# Reading a nanobody interface on a Tissierella DUF1659 protein

The surface this nanobody covers takes in part of a helix, a strand and nearby loops of a DUF1659 domain-containing protein from Tissierella. The sequence used here may be a single domain of that protein.

Target: MAIDVLKEKLTLRLEFDDGVVNGKQKVHPKTFAQIKTTADDLNLHAAAKTIASLQNRPLLKVQRIETTSLIEE

Starting nanobody: QVQLVESGGGLVQAGGSLRLSCAASGRTLRILGYGWFRQAPGKEREFVAAILTIFGSTYYADSVKGRFTISRDNAKNTVYLQMNSLKPEDTAVYYCAAADDSLDYDDEEDYDYWGQGTQVTVSS

Predicted starting complex, target first:
């Protein structure tokens, strides 16, 4: 029995610094919900830094969020 | 805090071409991407094309692939929709839209800013 992996969805999520409120770090996310699943991490991170250079807030985190199906056969 | 103004609509014969423009002003540096949507009389508004700031990626509705091209001039803060091989079914009001916090390119609910629309009429 073999399990195939199908990459269904790729989301790029950027977290920006939104200051500290009541002692808690606040973050402001920006997301791209339907990125081509073939995008590699180096290119995604470079693109995130380019996008962040256009913002007024520091970039704290870059996340690749991938949804995959596990398919028998 | 972002304003979008469409222009370039008009009357054109089937098989003809038009280029729509969408001039963006205000705090445009936060925009994740731009989309074109259209609404024909008596129909729901539908996705046409989108251009994202990430990779310069472009996306198209199946009904316009190969005929329409979305592009962006960053220096002018202007997005274009080049429409070739126009058909009577392309007749609609075309809207430019922009998203700043979340962008699923074909989901109109993700777009935060909208233009007033420009009419495109394609005659037989």
């Amino acid at each position: 029995m073999a399990i195939d992996v199908l990459k269904e969805k790729l989301t790029l999520r950027l977290e920006f610094d939104d200051g500290v409120v009541n002692g808690k770090q606040k973050v402001h996310p920006k997301t791209f919900a339907q990125i081509k699943t073939t995008a590699d991490d180096l290119n995604l991170h470079a693109a995130a830094k380019t996008i962040a250079s256009l913002q007024n807030r520091p970039l704290l985190k870059v996340q690749r969020i991938e949804t995959t199906s596990l398919i028998e056969e | 805090q972002v304003q979008l103004v469409e222009s370039g609509g008009g009357l054109v014969q089937a098989g003809g071409s038009l280029r729509l423009s969408c001039a963006a002003s205000g705090r445009t540096l936060r925009i994740l991407g731009y989309g074109w949507f259209r609404q024909a009389p008596g129909k729901e508004r539908e996705f046409v094309a989108a251009i994202l700031t990430i990779f310069g990626s472009t996306y198209y509705a199946d009904s316009v692939k190969g005929r329409f091209t979305i592009s962006r001039d960053n220096a002018k803060n202007t997005v274009y929709l080049q429409m070739n091989s126009l058909k009577p079914e392309d007749t609609a009001v075309y809207y430019c839209a922009a998203a700043d916090d979340s962008l699923d390119y074909d989901d109109e609910e993700d777009y935060d800013y909208w233009g007033q629309g420009t009419q495109v009429t394609v005659s037989s």

All structures here are models, and every effect on binding is a prediction made from them, with nothing measured. Numbering runs sequentially along each chain, without an antibody scheme. Every swap is made in the binder, and each trial is compared with the running best. At first that is the starting design, which the modelling cannot place reliably on the target.

## Trial 1: positions 32 and 59

Tryptophan in place of Leu32 (CDR1), with leucine in place of Tyr59 (CDR2), is predicted to destabilize the complex. One side chain grows and the other loses its ring, but neither design docks convincingly, so contacts cannot explain the result.

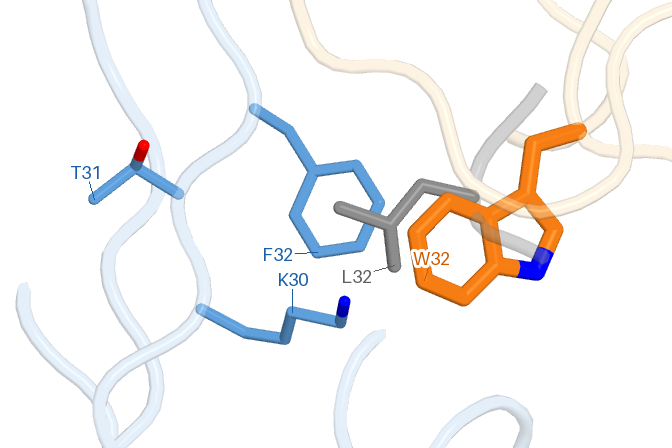
Tryptophan in place of binder Leu32 beside target Lys30, Thr31 and Phe32, with the old side chain gray, the new one orange and target residues blue. Here and below, any dashes link polar atoms that lie close in one sampled model; the text counts only contacts that most of the models share.

## Trial 2: positions 101 and 106

CDR3 takes asparagine in place of Asp101 and lysine in place of Asp106, and the predicted effect is destabilizing. The loop becomes much less acidic, though with the placement still uncertain no interaction can be blamed.

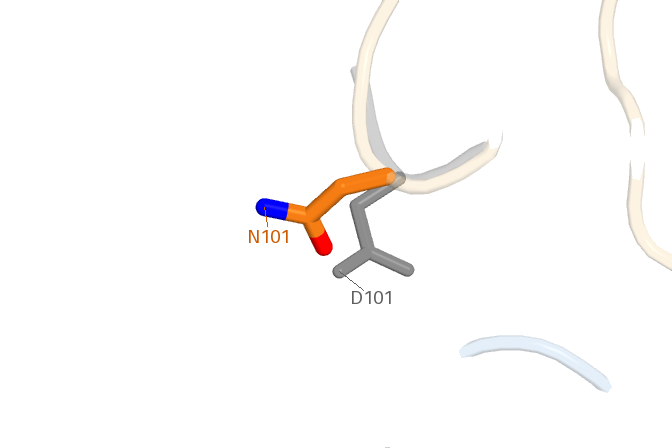
Asparagine in place of binder Asp101, with the old binder laid onto the new pose and no target residue near enough to draw.

## Trial 3: positions 100 and 104

Tyrosines in place of Asp100 and Asp104 are predicted to destabilize the complex. Two CDR3 charges give way to aromatic rings, again with no trustworthy interface to interpret.

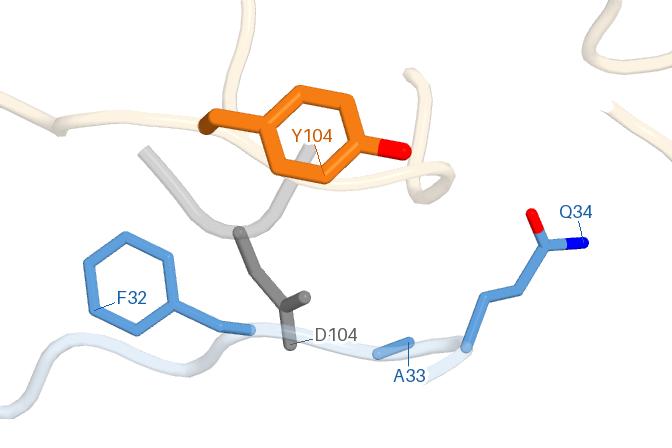
Tyrosine in place of binder Asp104 near target Phe32, Ala33 and Gln34, with the old binder laid onto the new pose.

## Trial 4: positions 29 and 57

With asparagine in place of Leu29 and glutamine in place of Ser57, the complex is predicted to be more stable. A credible pose now appears: binder Asn29 hydrogen-bonds to the backbone of target Leu54, and binder Gln57 rests against target Lys36.

Leucine's side chain cannot make that bond, and serine has less reach than glutamine, so either swap could be helping. Both carry forward in the new running best.

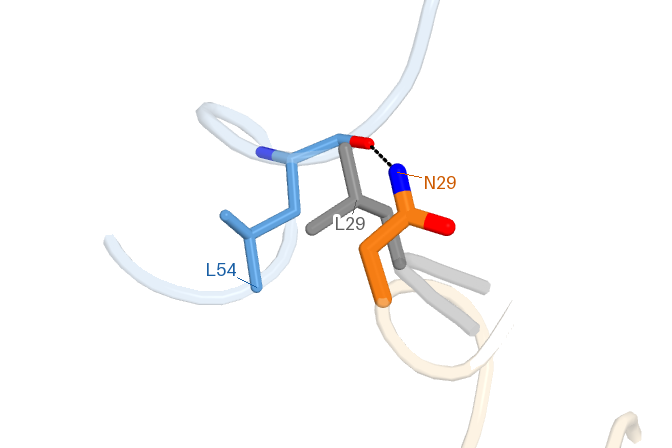
Asparagine in place of binder Leu29, next to target Leu54.

## Trial 5: positions 59 and 105

Leucine in place of Tyr59 and phenylalanine in place of Tyr105 are together predicted to destabilize the complex. In the running best, binder Tyr59 hydrogen-bonds to the backbone of target Lys36, and binder Tyr105 lies against target Gln34. The variant gives up both hydroxyls and one ring, and its pose becomes unreliable, leaving the cause open.

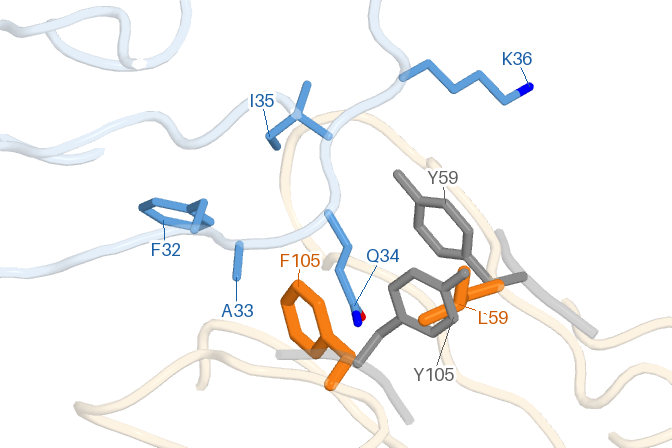
Leucine in place of binder Tyr59 and phenylalanine in place of Tyr105, with target Phe32, Ala33, Gln34, Ile35 and Lys36.

## Trial 6: positions 55 and 59

Tyrosine in place of Phe55, plus arginine in place of Tyr59, is predicted to destabilize the complex greatly. Binder Phe55 sits on the target helix at Asn43, Leu44 and Ala47, whereas the variant has no dependable placement. An added hydroxyl may fit poorly there, and arginine near target Lys36 could bring like charges together.

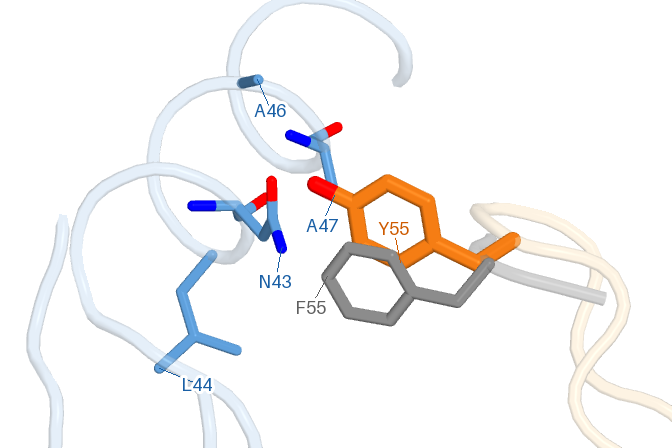
Tyrosine in place of binder Phe55 by target Asn43, Leu44, Ala46 and Ala47, with the variant laid onto the earlier design's pose.

## Trial 7: positions 59 and 103

Phenylalanine in place of Tyr59 and isoleucine in place of Leu103 bring a predicted stabilization. Binder residue 59 trades its hydrogen bond for packing against target Ile35 and Lys36, while the backbone of binder Thr58 gains a bond to that lysine.

Binder Ile103 keeps the backbone-to-backbone bonds with target Thr31 and Ala33 and adds contact with target Phe32. Beta-branched side chains favor extended backbones, which may suit this strand-like pairing. The credit cannot be divided, and both swaps join the running best.

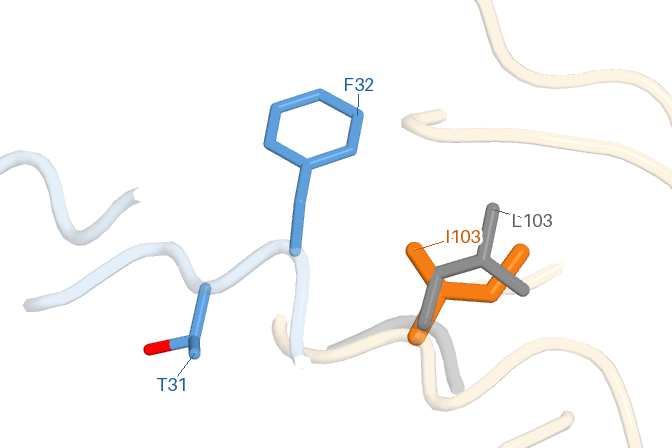
Isoleucine in place of binder Leu103, beside target Thr31 and Phe32.

## Trial 8: positions 101 and 102

Serine in place of Asp101, with aspartate in place of Ser102, is predicted to destabilize the complex. Binder Asp101 hydrogen-bonds to target His28, forms a salt bridge with target Lys30 and pairs with the backbone of target Thr31. Serine only grazes the last two.

Binder Asp102 gains a bond to the target Thr31 backbone, but binder Asn29 loses its bond to target Leu54. Moving the charge one step apparently cannot replace the original network.

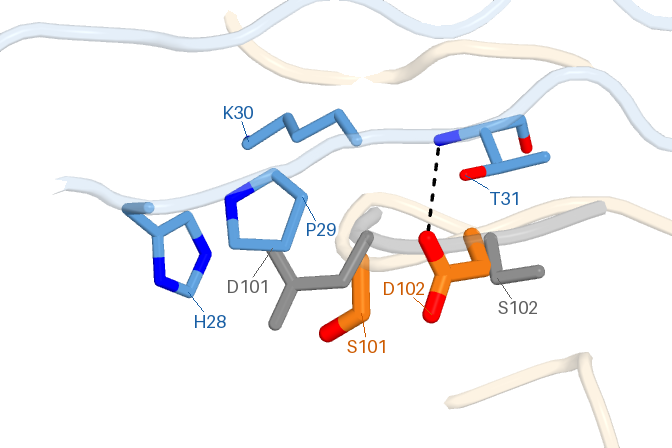
Serine in place of binder Asp101 and aspartate in place of Ser102, with target His28, Pro29, Lys30 and Thr31.

## Trial 9: positions 53 and 106

Predicted stability is essentially unchanged by aspartate in place of Thr53 and glutamate in place of Asp106. Binder residue 53 only skims target Phe32 and Ile51 either way. The longer Glu106 reaches a hydrogen bond with target Gln34, but binder Thr58 loses its bond to target Lys36, perhaps cancelling the gain. Neither swap is kept.

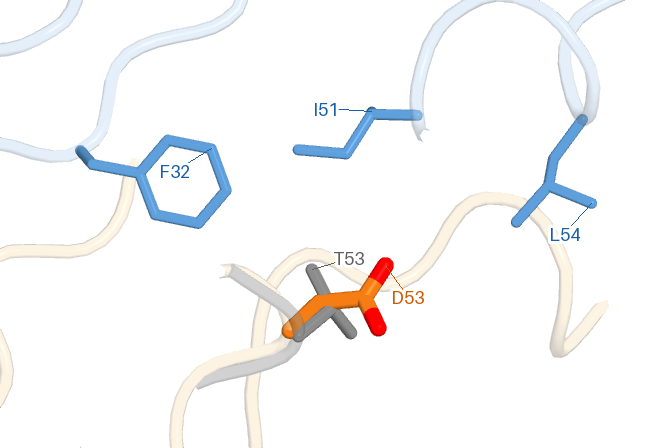
Aspartate in place of binder Thr53, near target Phe32, Ile51 and Leu54.

## Trial 10: positions 30 and 104

Alanine in place of Arg30 and tyrosine in place of Asp104 leave predicted stability about level. Binder Arg30 makes only glancing contact, and alanine gains a backbone bond to target Lys30. Binder Tyr104 preserves the contacts with target Ala33 and Gln34 and also reaches target Lys9.

CDR2 contacts shift too, with binder Thr58 and Phe59 losing interactions with target Lys36. The gains and losses seem to balance, and the running best stands.

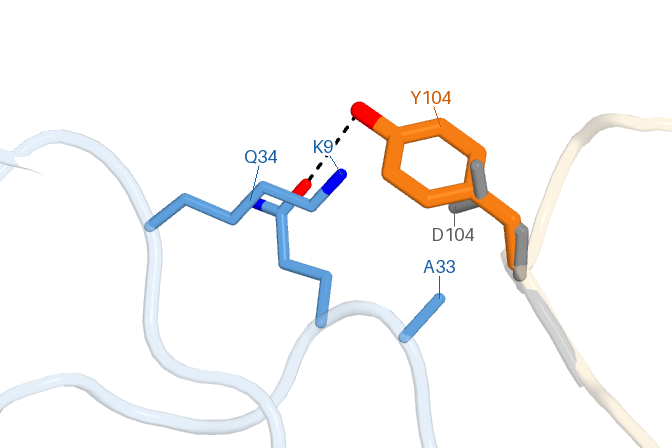
Tyrosine in place of binder Asp104, with target Lys9, Ala33 and Gln34.

## Trial 11: positions 55 and 59

A large predicted destabilization follows from threonine in place of Phe55 and leucine in place of Phe59. One binder ring had covered the target helix and the other target Ile35 and Lys36. Shrinking both, and making one polar, plausibly removes too much packing, and the model no longer settles on a pose.

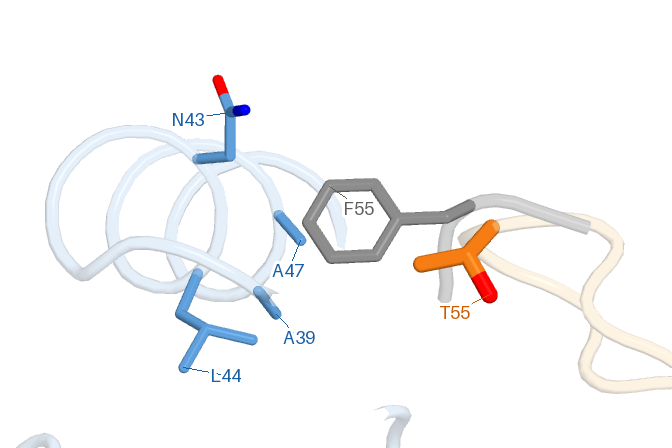
Threonine in place of binder Phe55, near target Ala39, Asn43, Leu44 and Ala47.

## Trial 12: positions 55 and 103

Tyrosine in place of Phe55, this time with threonine in place of Ile103, is predicted to destabilize the complex severely. The docking again becomes uncertain. Each swap brings a hydroxyl to a greasy contact, at the target helix and target Phe32 respectively. Threonine is still beta-branched, so branching does not rescue this pair.

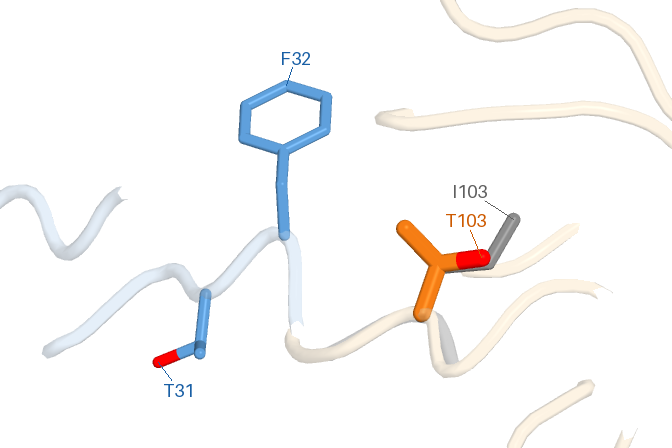
Threonine in place of binder Ile103, beside target Thr31 and Phe32.

## Trial 13: positions 30 and 55

Glutamine in place of Arg30 and leucine in place of Phe55 are predicted to stabilize the complex greatly. Binder Gln30 stays peripheral, though it removes a positive charge near target Lys30. Binder Leu55 keeps contact with target Asn43 and Ala47, while neighboring Ile54 takes over the packing against target Leu44.

A smaller hydrophobe may let CDR2 seat better on the helix, although neither swap is tested alone. Despite losing binder Asn29's bond to target Leu54, this becomes the running best.

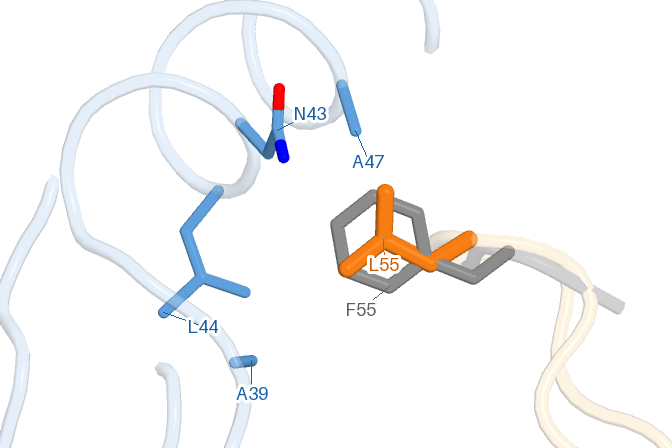
Leucine in place of binder Phe55, with target Ala39, Asn43, Leu44 and Ala47.

## Trial 14: positions 100 and 102

Serine in place of Asp100 and arginine in place of Ser102 make no appreciable difference to predicted stability. Binder residue 100 bonds to target Lys30 through its backbone, which serine does equally well, and binder Arg102 merely brushes target Thr31 and Ala33. Binder Asp106 loses a bond to target Gln34 at no evident cost. The pair is not adopted.

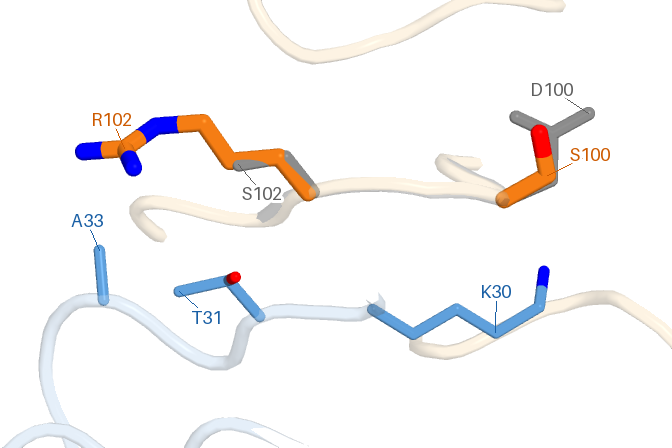
Serine in place of binder Asp100 and arginine in place of Ser102, near target Lys30, Thr31 and Ala33.

## Trial 15: positions 101 and 105

With asparagines in place of Asp101 and Tyr105, the complex is predicted to lose stability. Binder Asn101 still hydrogen-bonds to target His28, Lys30 and Thr31, but a neutral amide cannot form the salt bridge. Binder Asn105 exchanges ring packing on target Gln34 for a bond to its backbone, and binder Asp106 loses its bond there. The missing charge fits trial 8, though the missing ring may also matter.

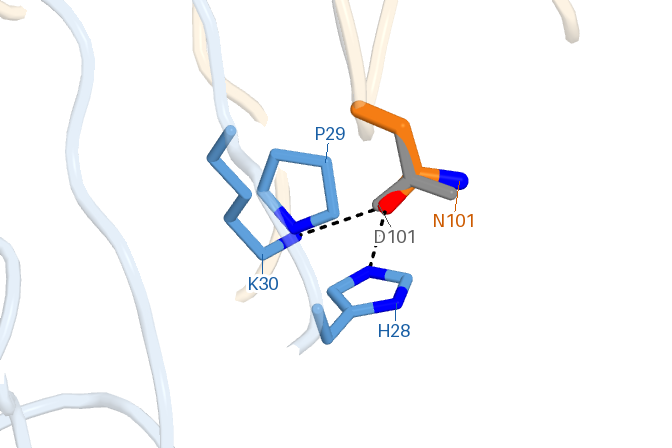
Asparagine in place of binder Asp101, beside target His28, Pro29 and Lys30.

## Trial 16: positions 55 and 59

Proline in place of Leu55, alongside leucine in place of Phe59, is predicted to destabilize the complex. Binder Pro55 hardly reaches target Ala47, and Leu59 only skims target Lys36. Binder Ile54 also loses packing on target Leu44 and Ile51. New contacts from binder Gly56 and Gln57 apparently cannot offset this loosening of CDR2.

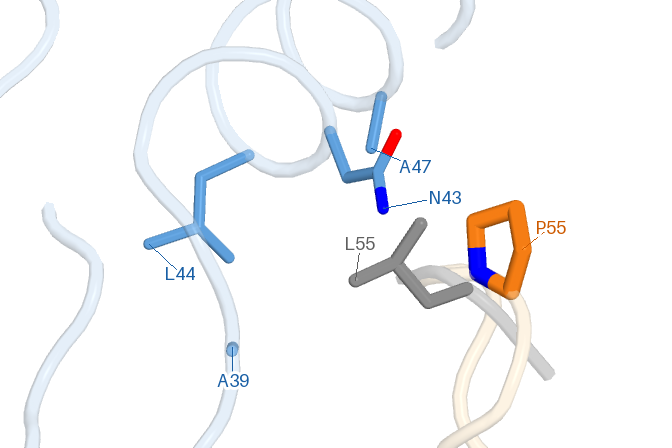
Proline in place of binder Leu55, near target Ala39, Asn43, Leu44 and Ala47.

## Trial 17: positions 54 and 102

The complex is predicted to be about as stable with valine in place of Ile54 and aspartate in place of Ser102. Binder Val54 keeps target Leu12 and Phe32 but no longer packs against target Leu44, Ala47 or Ile51. Binder Asp102 adds a hydrogen bond to target Thr31. That bond may compensate, or the helix contacts may be partly dispensable. The running best is unchanged.

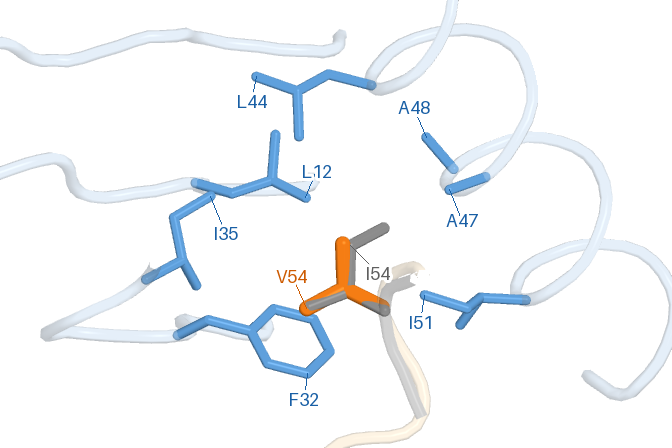
Valine in place of binder Ile54, among target Leu12, Phe32, Ile35, Leu44, Ala47, Ala48 and Ile51.

## Trial 18: positions 29 and 57

Serines in place of Asn29 and Gln57 are predicted to destabilize the complex. Binder Asn29 now lies against target Leu54 and bonds through its backbone to target Gln55, while binder Gln57 packs against target Lys36 and bonds to its backbone.

Ser29 keeps only faint contact and Ser57 nothing consistent, suggesting that serine is too short at one or both sites. Binder Ile54 also slips from target Leu12 and Leu44.

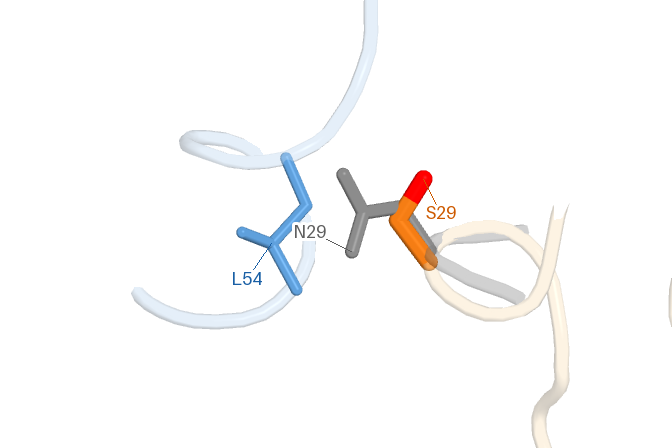
Serine in place of binder Asn29, next to target Leu54.

## Trial 19: positions 55 and 109

Glycines in place of Leu55 and Glu109 have a destabilizing predicted effect. Binder residue 109 has no lasting target contact in either form, which points toward position 55. Glycine there loses the packing on target Asn43 and Ala47, and binder Ile54 exchanges target Leu44 for Ile35. Added loop flexibility could also contribute.

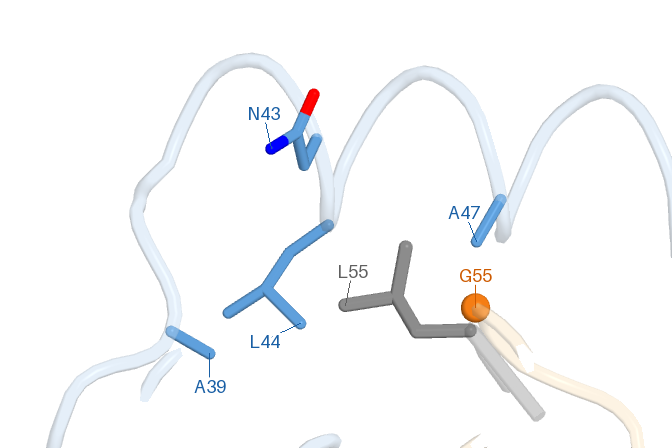
Glycine in place of binder Leu55, near target Ala39, Asn43, Leu44 and Ala47.

## What this target wants from a binder

The overall best is the design from trial 13, carrying Asn29, Gln30, Leu55, Gln57, Phe59 and Ile103. Its interface is modelled with confidence, and it is predicted to form a far more stable complex than the start.

Final nanobody: QVQLVESGGGLVQAGGSLRLSCAASGRTNQILGYGWFRQAPGKEREFVAAILTILGQTFYADSVKGRFTISRDNAKNTVYLQMNSLKPEDTAVYYCAAADDSIDYDDEEDYDYWGQGTQVTVSS

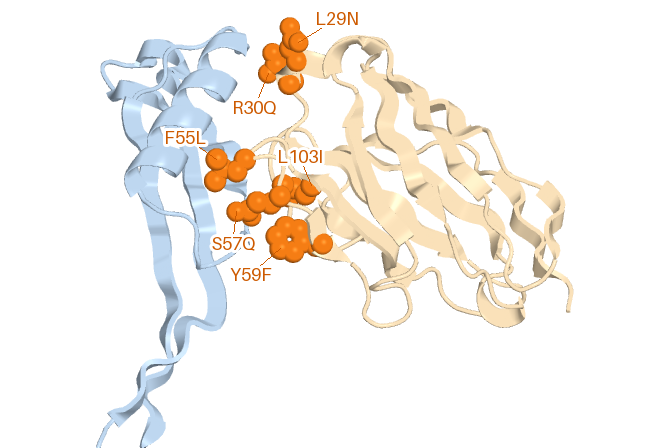
The whole final complex, with the target pale blue, the binder pale orange and side chains that differ from the start as orange spheres.

In CDR2, the predictions favor a fitted hydrophobic surface: binder Ile54 between the target's helix and strands, a medium-sized leucine at 55 on the helix, and phenylalanine at 59 against target Ile35 and Lys36. Glutamine suits binder position 57, reaching that same lysine. In CDR1, asparagine at 29 meets target Leu54 and Gln55.

In CDR3, they favor backbone pairing with target Thr31 and Ala33, aspartate at binder 101 facing target His28 and Lys30, and isoleucine at 103 against target Phe32. Binder residues 104 to 106 gather around target Gln34. Binder positions 53, 100, 102 and 104 appear more tolerant.

Because every swap comes with a partner, the warnings are inferences. The predictions disfavor tyrosine, threonine, proline or glycine at binder 55, leucine or arginine at 59, threonine at 103, serines at 29 and 57 together, and loss of the negative charge at 101.